# A helical minibinder against dynein axonemal light chain 1

This site on dynein axonemal light chain 1, a bilaterian protein, posed a mixed chemical problem: covering leucines, isoleucines and two tryptophans while accommodating the charges and backbone polar groups between them. Nothing was tested in an assay; all structures and binding effects came from a model.

Target sequence: MLYLNFILNNLCELWISYNLIEKLKGIHWMKNLKVLYMSNNLVKDWAEFARLADLPCLVDLVFVGNPLEDKHSAEGTWMAEASKQLPNLKKLDGTPLIKQEEDEGNEES

Starting 70-residue binder: QSEDETIARLAGAIARSIIRQFREGRLSKKEAIELGKQVFEMFAEEGSEEVRKILEQMKPEFIKEIEQLQ

Predicted starting complex, target first:
């Protein structure tokens, strides 16, 4: 058990772009994940995207090139809806996300 | 794509990310092998007995790939 806890702390980034991923069942096991690059997969449902909210440390997501993103970007709603689903996210698809008025004293580049 | 297939696909994608991180010196060999074993074990809990068998077959292939990169 001690060995497992040590190793899990080392998996803070995942690079799983271009993997034909449609569903995210099991992603909740990645409790220390801060950075997730999963562009160009096959995720199309908000229900699957919402599973990423189970990741308490996730702050940087690249999701561009999934059908869900493509559809809502075509509607002009992707950034707003995705940030609503993942309120702790600080960056989406390379774009910093600005939180309303709660970031007093924080300087964004 | 069936639920079992998508569970195995996600576990496999994570395993490949671990291999890449090992190749880049971000993980030791021991850490990469143990992380991959844990991923396969945790994802086996999410699916049917068929997905468990698939993940058990993937585990030795993953370990072999790590060992061949030394």

Binder helix 1 ran from target Lys23 toward Trp15, while helix 2 reached from target Ile7 to Trp29. Every swap below was in the binder, and each mutant was built on and compared with the template, the best design up to that point.

## Helix 1 and the hydrophobic centre

Alanine in place of Thr6 was predicted to strengthen binding. Threonine had both touched target Lys23 and hydrogen-bonded to its backbone, whereas alanine kept only the packing. The bond was apparently dispensable, and alanine's preference for helices may have helped. This mutant became the template.

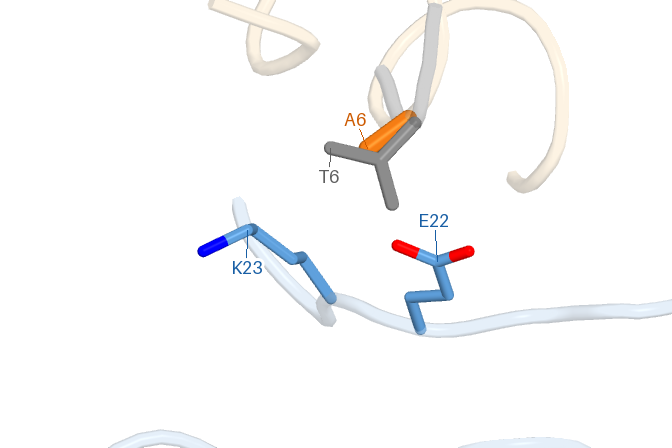
Alanine in place of Thr6 beside target Glu22 and Lys23, with the old side chain gray, the new one orange and target residues blue. In every panel, a dashed line is a polar contact in that particular model; only those that persist from model to model count as bonds in the text.

Serine in place of Arg9, with phenylalanine in place of Leu10, made a much poorer predicted binder. Serine only grazed target Leu20, where arginine had rested. Phenylalanine added target Ile16 to leucine's partners, Ile21, Leu24 and Ile27, but the binder lost packing against target Lys25 and Trp15. The larger ring may have shifted the helix, although neither swap was tried alone.

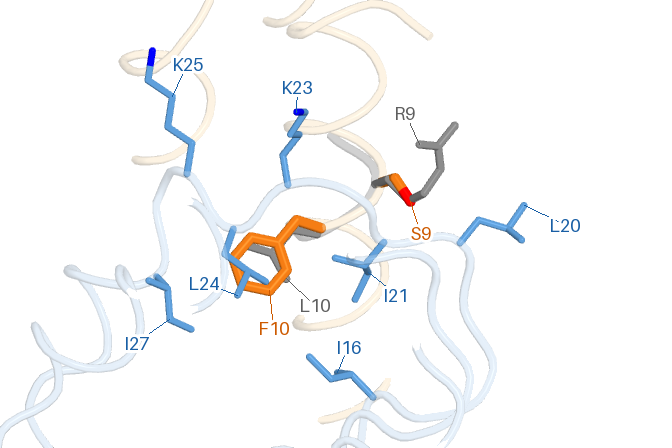
Serine at 9 and phenylalanine at 10 near target Ile16, Leu20, Ile21, Leu24 and Ile27.

Leucine in place of Ile14, phenylalanine in place of Glu41, threonine in place of Phe43 and leucine in place of Glu46 were expected to hurt badly. No reliable complex emerged. In the template, Ile14 had met target Leu14, Phe43 had covered target Gly26 and Trp29, and Glu46 had hydrogen-bonded to that tryptophan, which leucine's side chain could not do. Glu41 had lacked a steady partner.

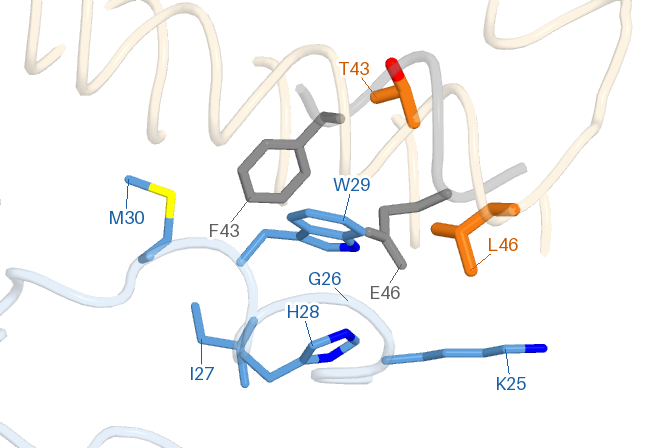
Threonine at 43 and leucine at 46 by target Lys25, Gly26 and Trp29.

Another mutant had isoleucine in place of Glu3, leucine in place of Ile14, asparagine in place of Gln21 and glutamate in place of Leu35. It was predicted to impair binding severely, and its placement was uncertain. It removed the charge paired with target Lys25 and shortened a side chain that had reached the backbone of target Glu13. It also put an acid where leucine had met target Ile7, Leu8 and Leu11, a plausibly costly setting for a charge.

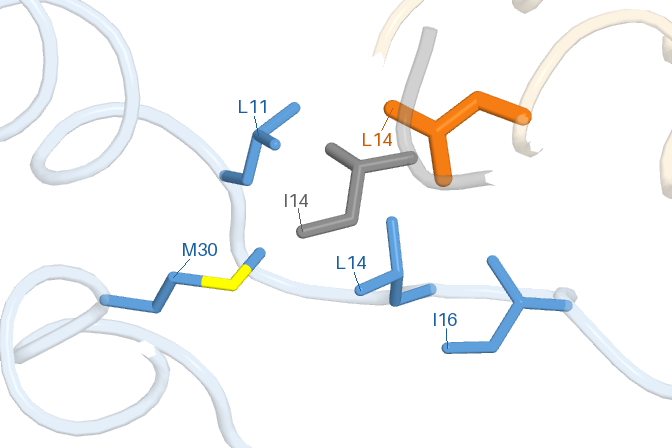
Leucine in place of Ile14 among target Leu11, Leu14, Ile16 and Met30.

Predicted binding weakened sharply with asparagine in place of Ile7, methionine in place of Leu10, lysine in place of Ile14 and serine in place of Val39. The model could not settle on an arrangement. The old residues had all been hydrophobic, lying against target Lys25, Leu24, Leu14 and, lightly, Met30, respectively. Adding so much polarity there probably undermined the packing.

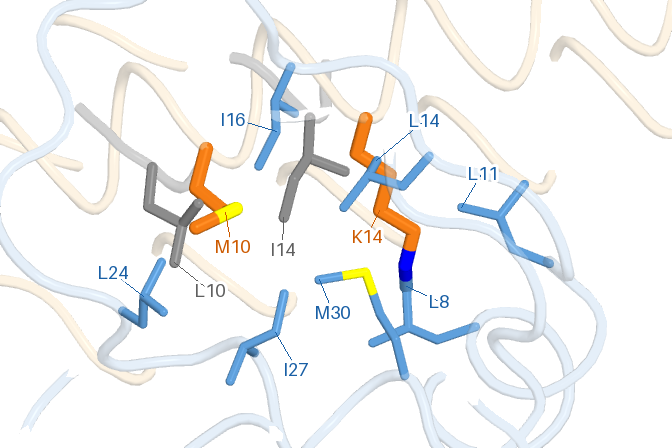
Methionine at 10 and lysine at 14 near target Leu14, Leu24, Ile27 and Met30.

## Helix 2 and the loop contacts

Methionine in place of Gln38 left predicted binding essentially unchanged. It kept the contact with target Ile7 and added Leu4, but the extra hydrophobic contact brought no evident benefit, so glutamine stayed.

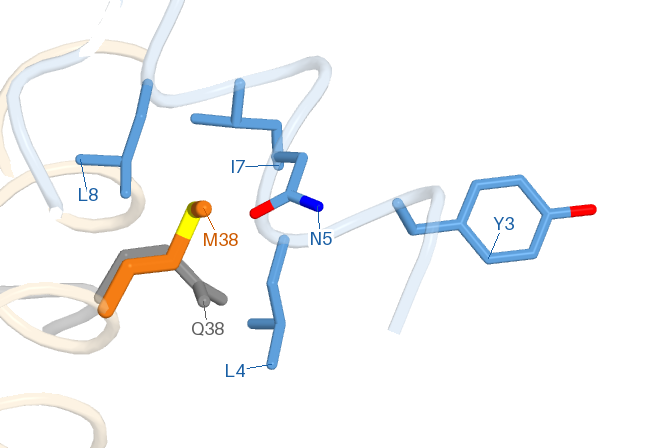
Methionine in place of Gln38 beside target Leu4, Ile7 and Leu8.

Valine in place of Ile14, tyrosine in place of Arg16, asparagine in place of Gln21 and tyrosine in place of Phe43 were together expected to hurt greatly. Without a trustworthy complex, the cause stayed open. The swaps shortened side chains facing target Leu14 and Trp15, removed the arginine bonded to target Asn19, and added a hydroxyl to the ring by target Gly26.

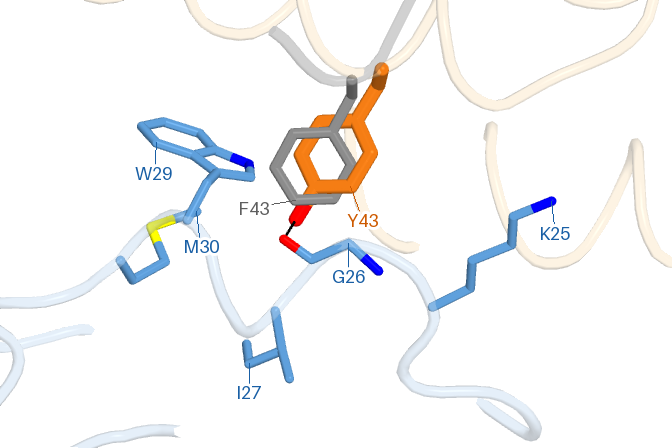
Tyrosine in place of Phe43 near target Gly26 and Trp29.

Isoleucine in place of Arg16, alone, was predicted to weaken binding greatly. Arginine had hydrogen-bonded to target Asn19, which isoleucine hardly reached. This suggested that the exposed amide needed a long, polar partner.

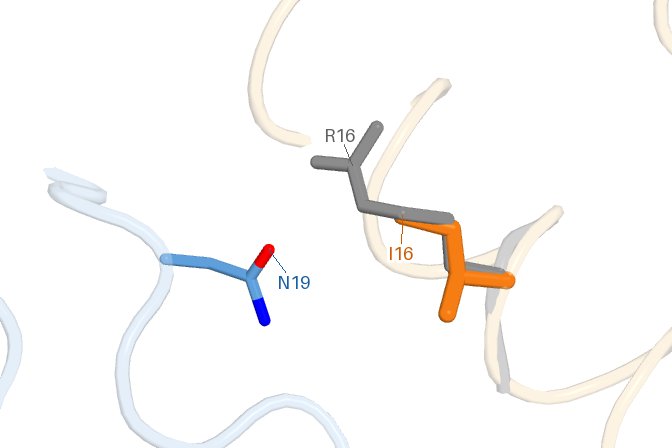
Isoleucine in place of Arg16 opposite target Asn19.

Aspartate in place of Phe43 plus alanine in place of Glu46 gave a far poorer predicted binder, with no dependable docking. The pair removed both the ring against target Gly26 and Trp29 and the carboxylate able to accept a hydrogen bond from the indole, probably leaving that patch poorly held.

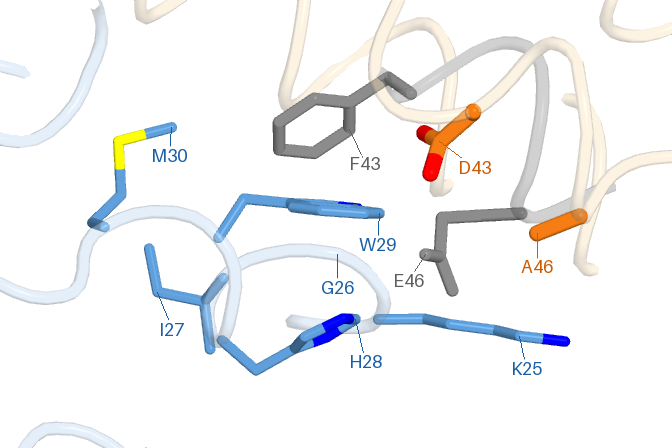
Aspartate at 43 and alanine at 46, laid onto the template's pose near target Gly26 and Trp29.

Lysine in place of Arg9, valine in place of Arg26, glutamate in place of Gln38 and leucine in place of Phe43 were predicted to impair binding heavily. The original residues had lain against target Leu20, Trp15, Ile7 and Trp29, respectively. Smaller side chains may have uncovered the tryptophans, but the complex was too uncertain to tell.

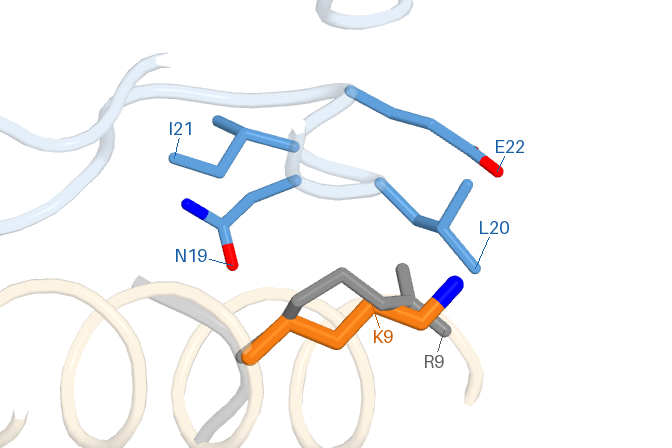
Lysine in place of Arg9 near target Leu20 and Glu22.

Serine in place of Ala6 was expected to make little difference. It touched target Lys23 much as alanine had, while binder Glu46 lost its packing on target Trp29. Either small residue seemed acceptable, and alanine was retained.

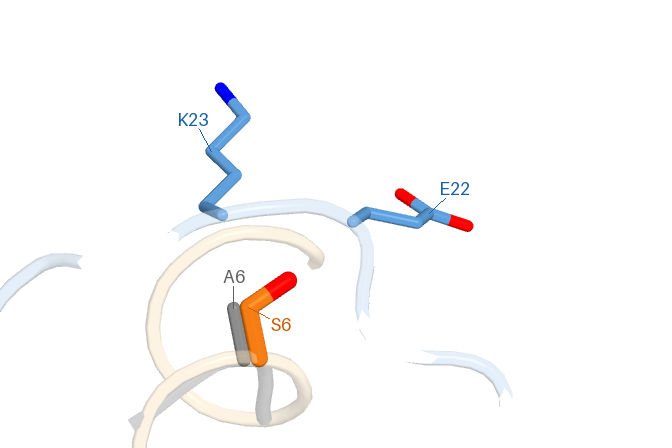
Serine in place of Ala6 beside target Glu22 and Lys23.

Tryptophan in place of Glu46 was predicted to weaken binding substantially. The ring lay against target Lys25, His28 and Trp29, but the hydrogen bond to Trp29 and the backbone bond to Lys25 disappeared. Binder Ile7 also lost touch with target Lys25. Bulk apparently could not replace the polar pairing.

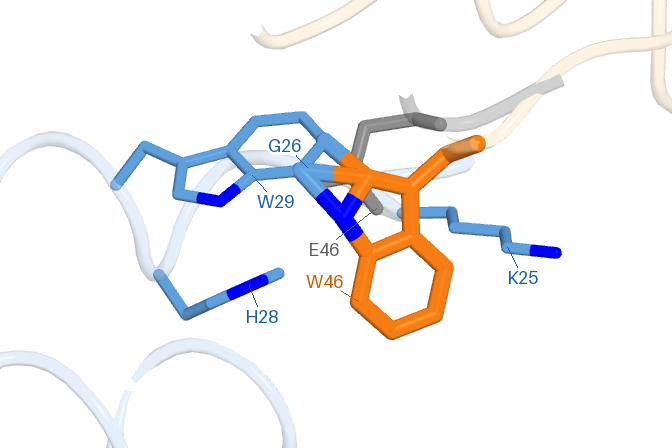
Tryptophan in place of Glu46 by target Lys25, His28 and Trp29.

## The helix faces and the N terminus

Leucine in place of Ile7, with isoleucine in place of Leu35, was predicted to improve binding. Leu7 still met target Lys25, and Ile35 kept target Ile7 and Leu11 while losing Leu8. Elsewhere, binder Gln1 gained hydrogen bonds with target Glu22 and Lys23, and binder Glu46 lost contact with target Gly26. The altered branching may have reseated the helices. Both swaps entered the template.

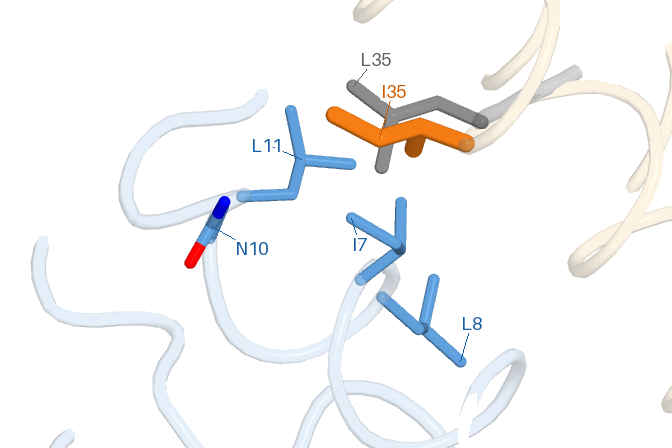
Isoleucine in place of Leu35 among target Ile7, Leu8, Asn10 and Leu11.

Tryptophan in place of Glu41 and asparagine in place of Phe43 were expected to hurt considerably, and no convincing complex formed in the model. Glu41 had only brushed target Leu4, so losing the ring over target Gly26 and Trp29 seemed the likelier cause.

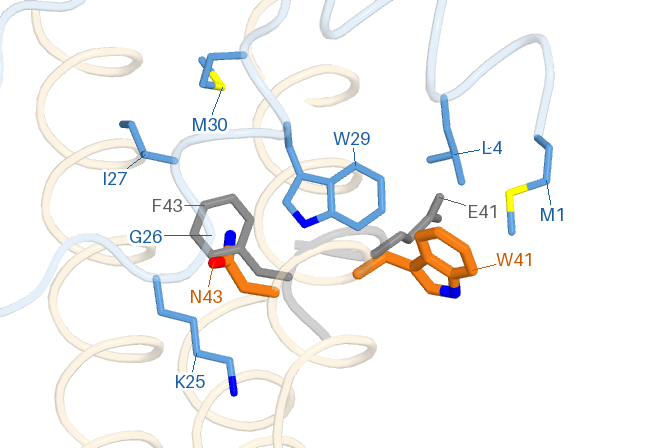
Tryptophan at 41 and asparagine at 43 near target Leu4, Gly26 and Trp29.

A much poorer predicted binder resulted from arginine in place of Glu3, phenylalanine in place of Leu7, asparagine in place of Ile35 and tryptophan in place of Phe43. Both new rings kept their predecessors' partners. However, the charge reversal removed the salt bridge to target Lys25, Asn35 lost target Ile7, and binder Gln1 let go of target Glu22 and Lys23. New salt bridges to target Glu13 and Glu22 evidently did not compensate.

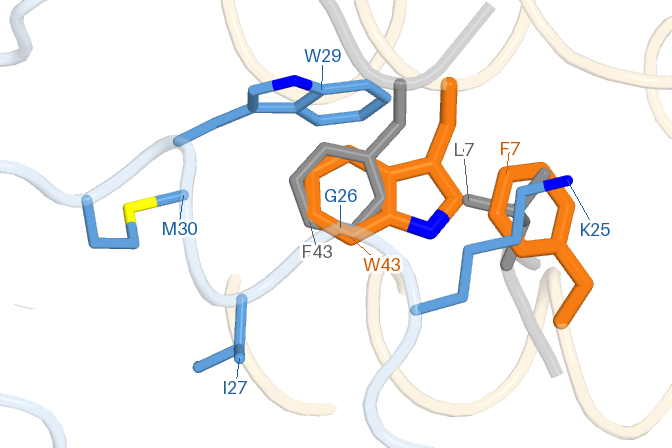
Phenylalanine at 7 and tryptophan at 43 near target Lys25, Gly26 and Trp29.

Asparagine in place of each of Gln1, Met42 and Val51, along with serine in place of Glu24, was predicted to weaken binding. Asn1 lost glutamine's hydrogen bonds to the target's Leu20–Lys23 loop, and Ser24 scarcely reached target Trp15. Asn42 still met target Trp29, while position 51 remained out of contact. Shorter reach may have mattered, although binder Gln38 and Glu46 also lost hydrogen bonds.

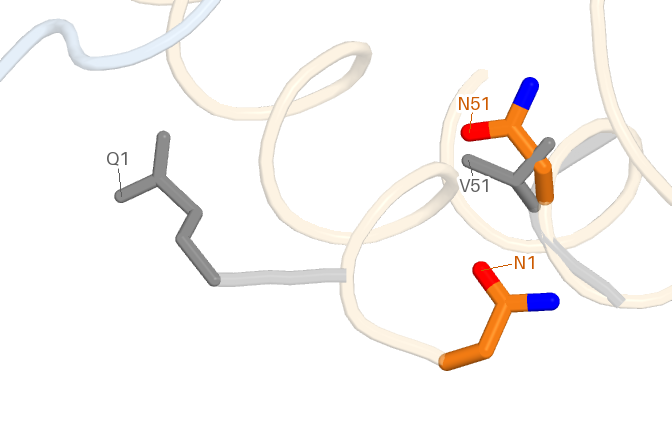
Asparagine at 1 and 51, with the old binder laid onto the new pose and no target residue close enough to draw.

## The Trp15 patch and helix 1

Leucine in place of Glu24, lysine in place of Arg26, alanine in place of Lys37 and glutamine in place of Glu45 produced a better predicted binder. Positions 24 and 26 still touched target Trp15, 37 had no steady partner, and 45 still skimmed target Trp29. The contacts did not explain the gain, though leucine may have suited the indole better than an acid. All four swaps were carried forward.

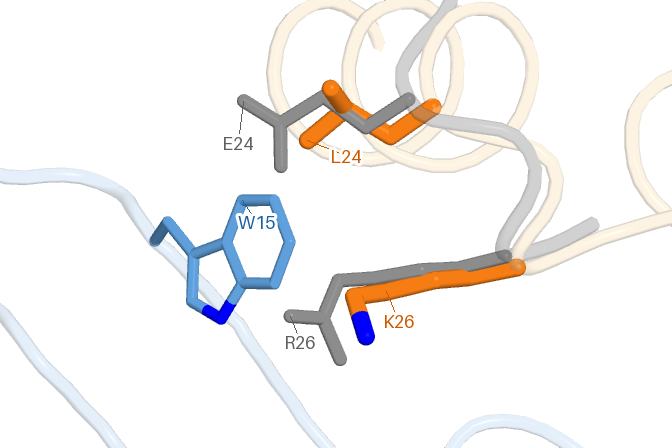
Leucine at 24 and lysine at 26 beside target Trp15.

Arginine in place of Lys26, a reversion, was predicted to leave binding about the same. It kept the contact with target Trp15 and added a salt bridge to Glu13, perhaps too exposed to matter. Lysine stayed, though it seemed unlikely to have driven the preceding gain.

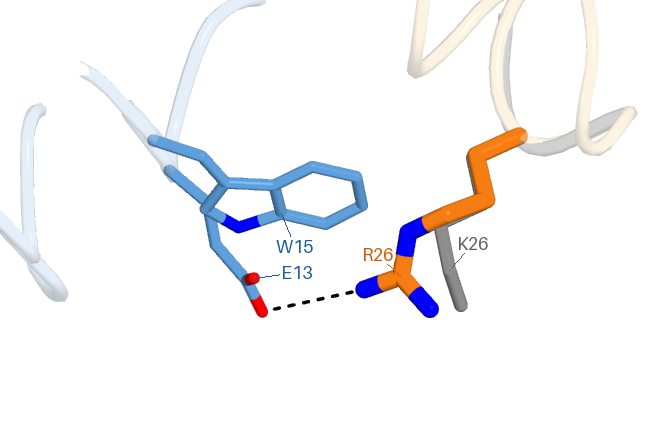
Arginine in place of Lys26 near target Glu13 and Trp15.

Leucine in place of Ala6, isoleucine in place of Arg9, valine in place of Leu10 and arginine in place of Ala13 were predicted to impair binding drastically, leaving the docking unresolved. Large residues replaced alanines close to target Lys23, Ile16 and Asn19, suggesting crowding. The side chains that had reached target Leu20 and Leu24 also became shorter.

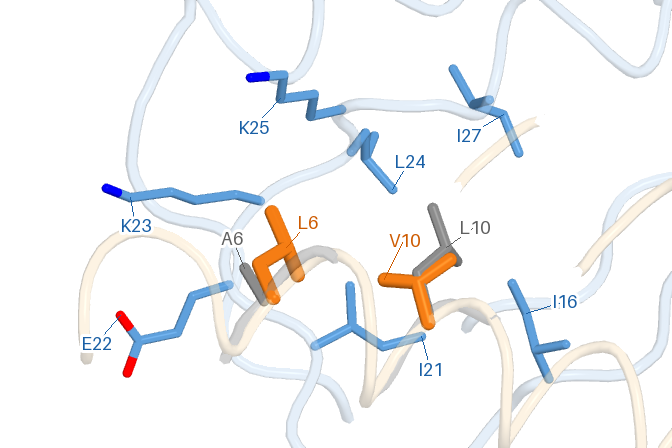
Leucine at 6 and valine at 10, laid onto the template's pose near target Lys23, Leu24 and Ile27.

## The whole interface

The best design carried Ala6, Leu7, Leu24, Lys26, Ile35, Ala37 and Gln45. It was a far better predicted binder than the start, with a confidently modelled interface.

Final sequence: QSEDEALARLAGAIARSIIRQFRLGKLSKKEAIEIGAQVFEMFAQEGSEEVRKILEQMKPEFIKEIEQLQ

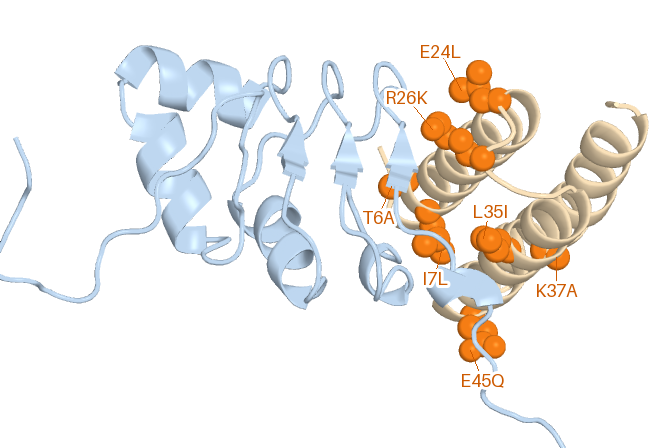
The final complex, with the target pale blue, the binder pale orange and side chains differing from the start as orange spheres.

The predictions favored an aliphatic centre, with binder Leu10 against target Leu24 and Ile27, Ile14 against target Leu14 and Met30, and Ile35 against target Ile7 and Leu11. They also favored small residues at binder positions 6 and 13, Phe43 over target Gly26 and Trp29, and leucine at 24 with lysine or arginine at 26 beside target Trp15. Apart from positions 6 and 26, these preferences rested on combined swaps.

The clearest predicted needs were polar: binder Arg16 bonded to target Asn19, and binder Glu46 bonded to target Trp29. Hydrophobic replacements for these were disfavored, as were mutants that put charge into the centre or shrank Phe43. An extra contact or salt bridge was not, by itself, enough to improve predicted binding.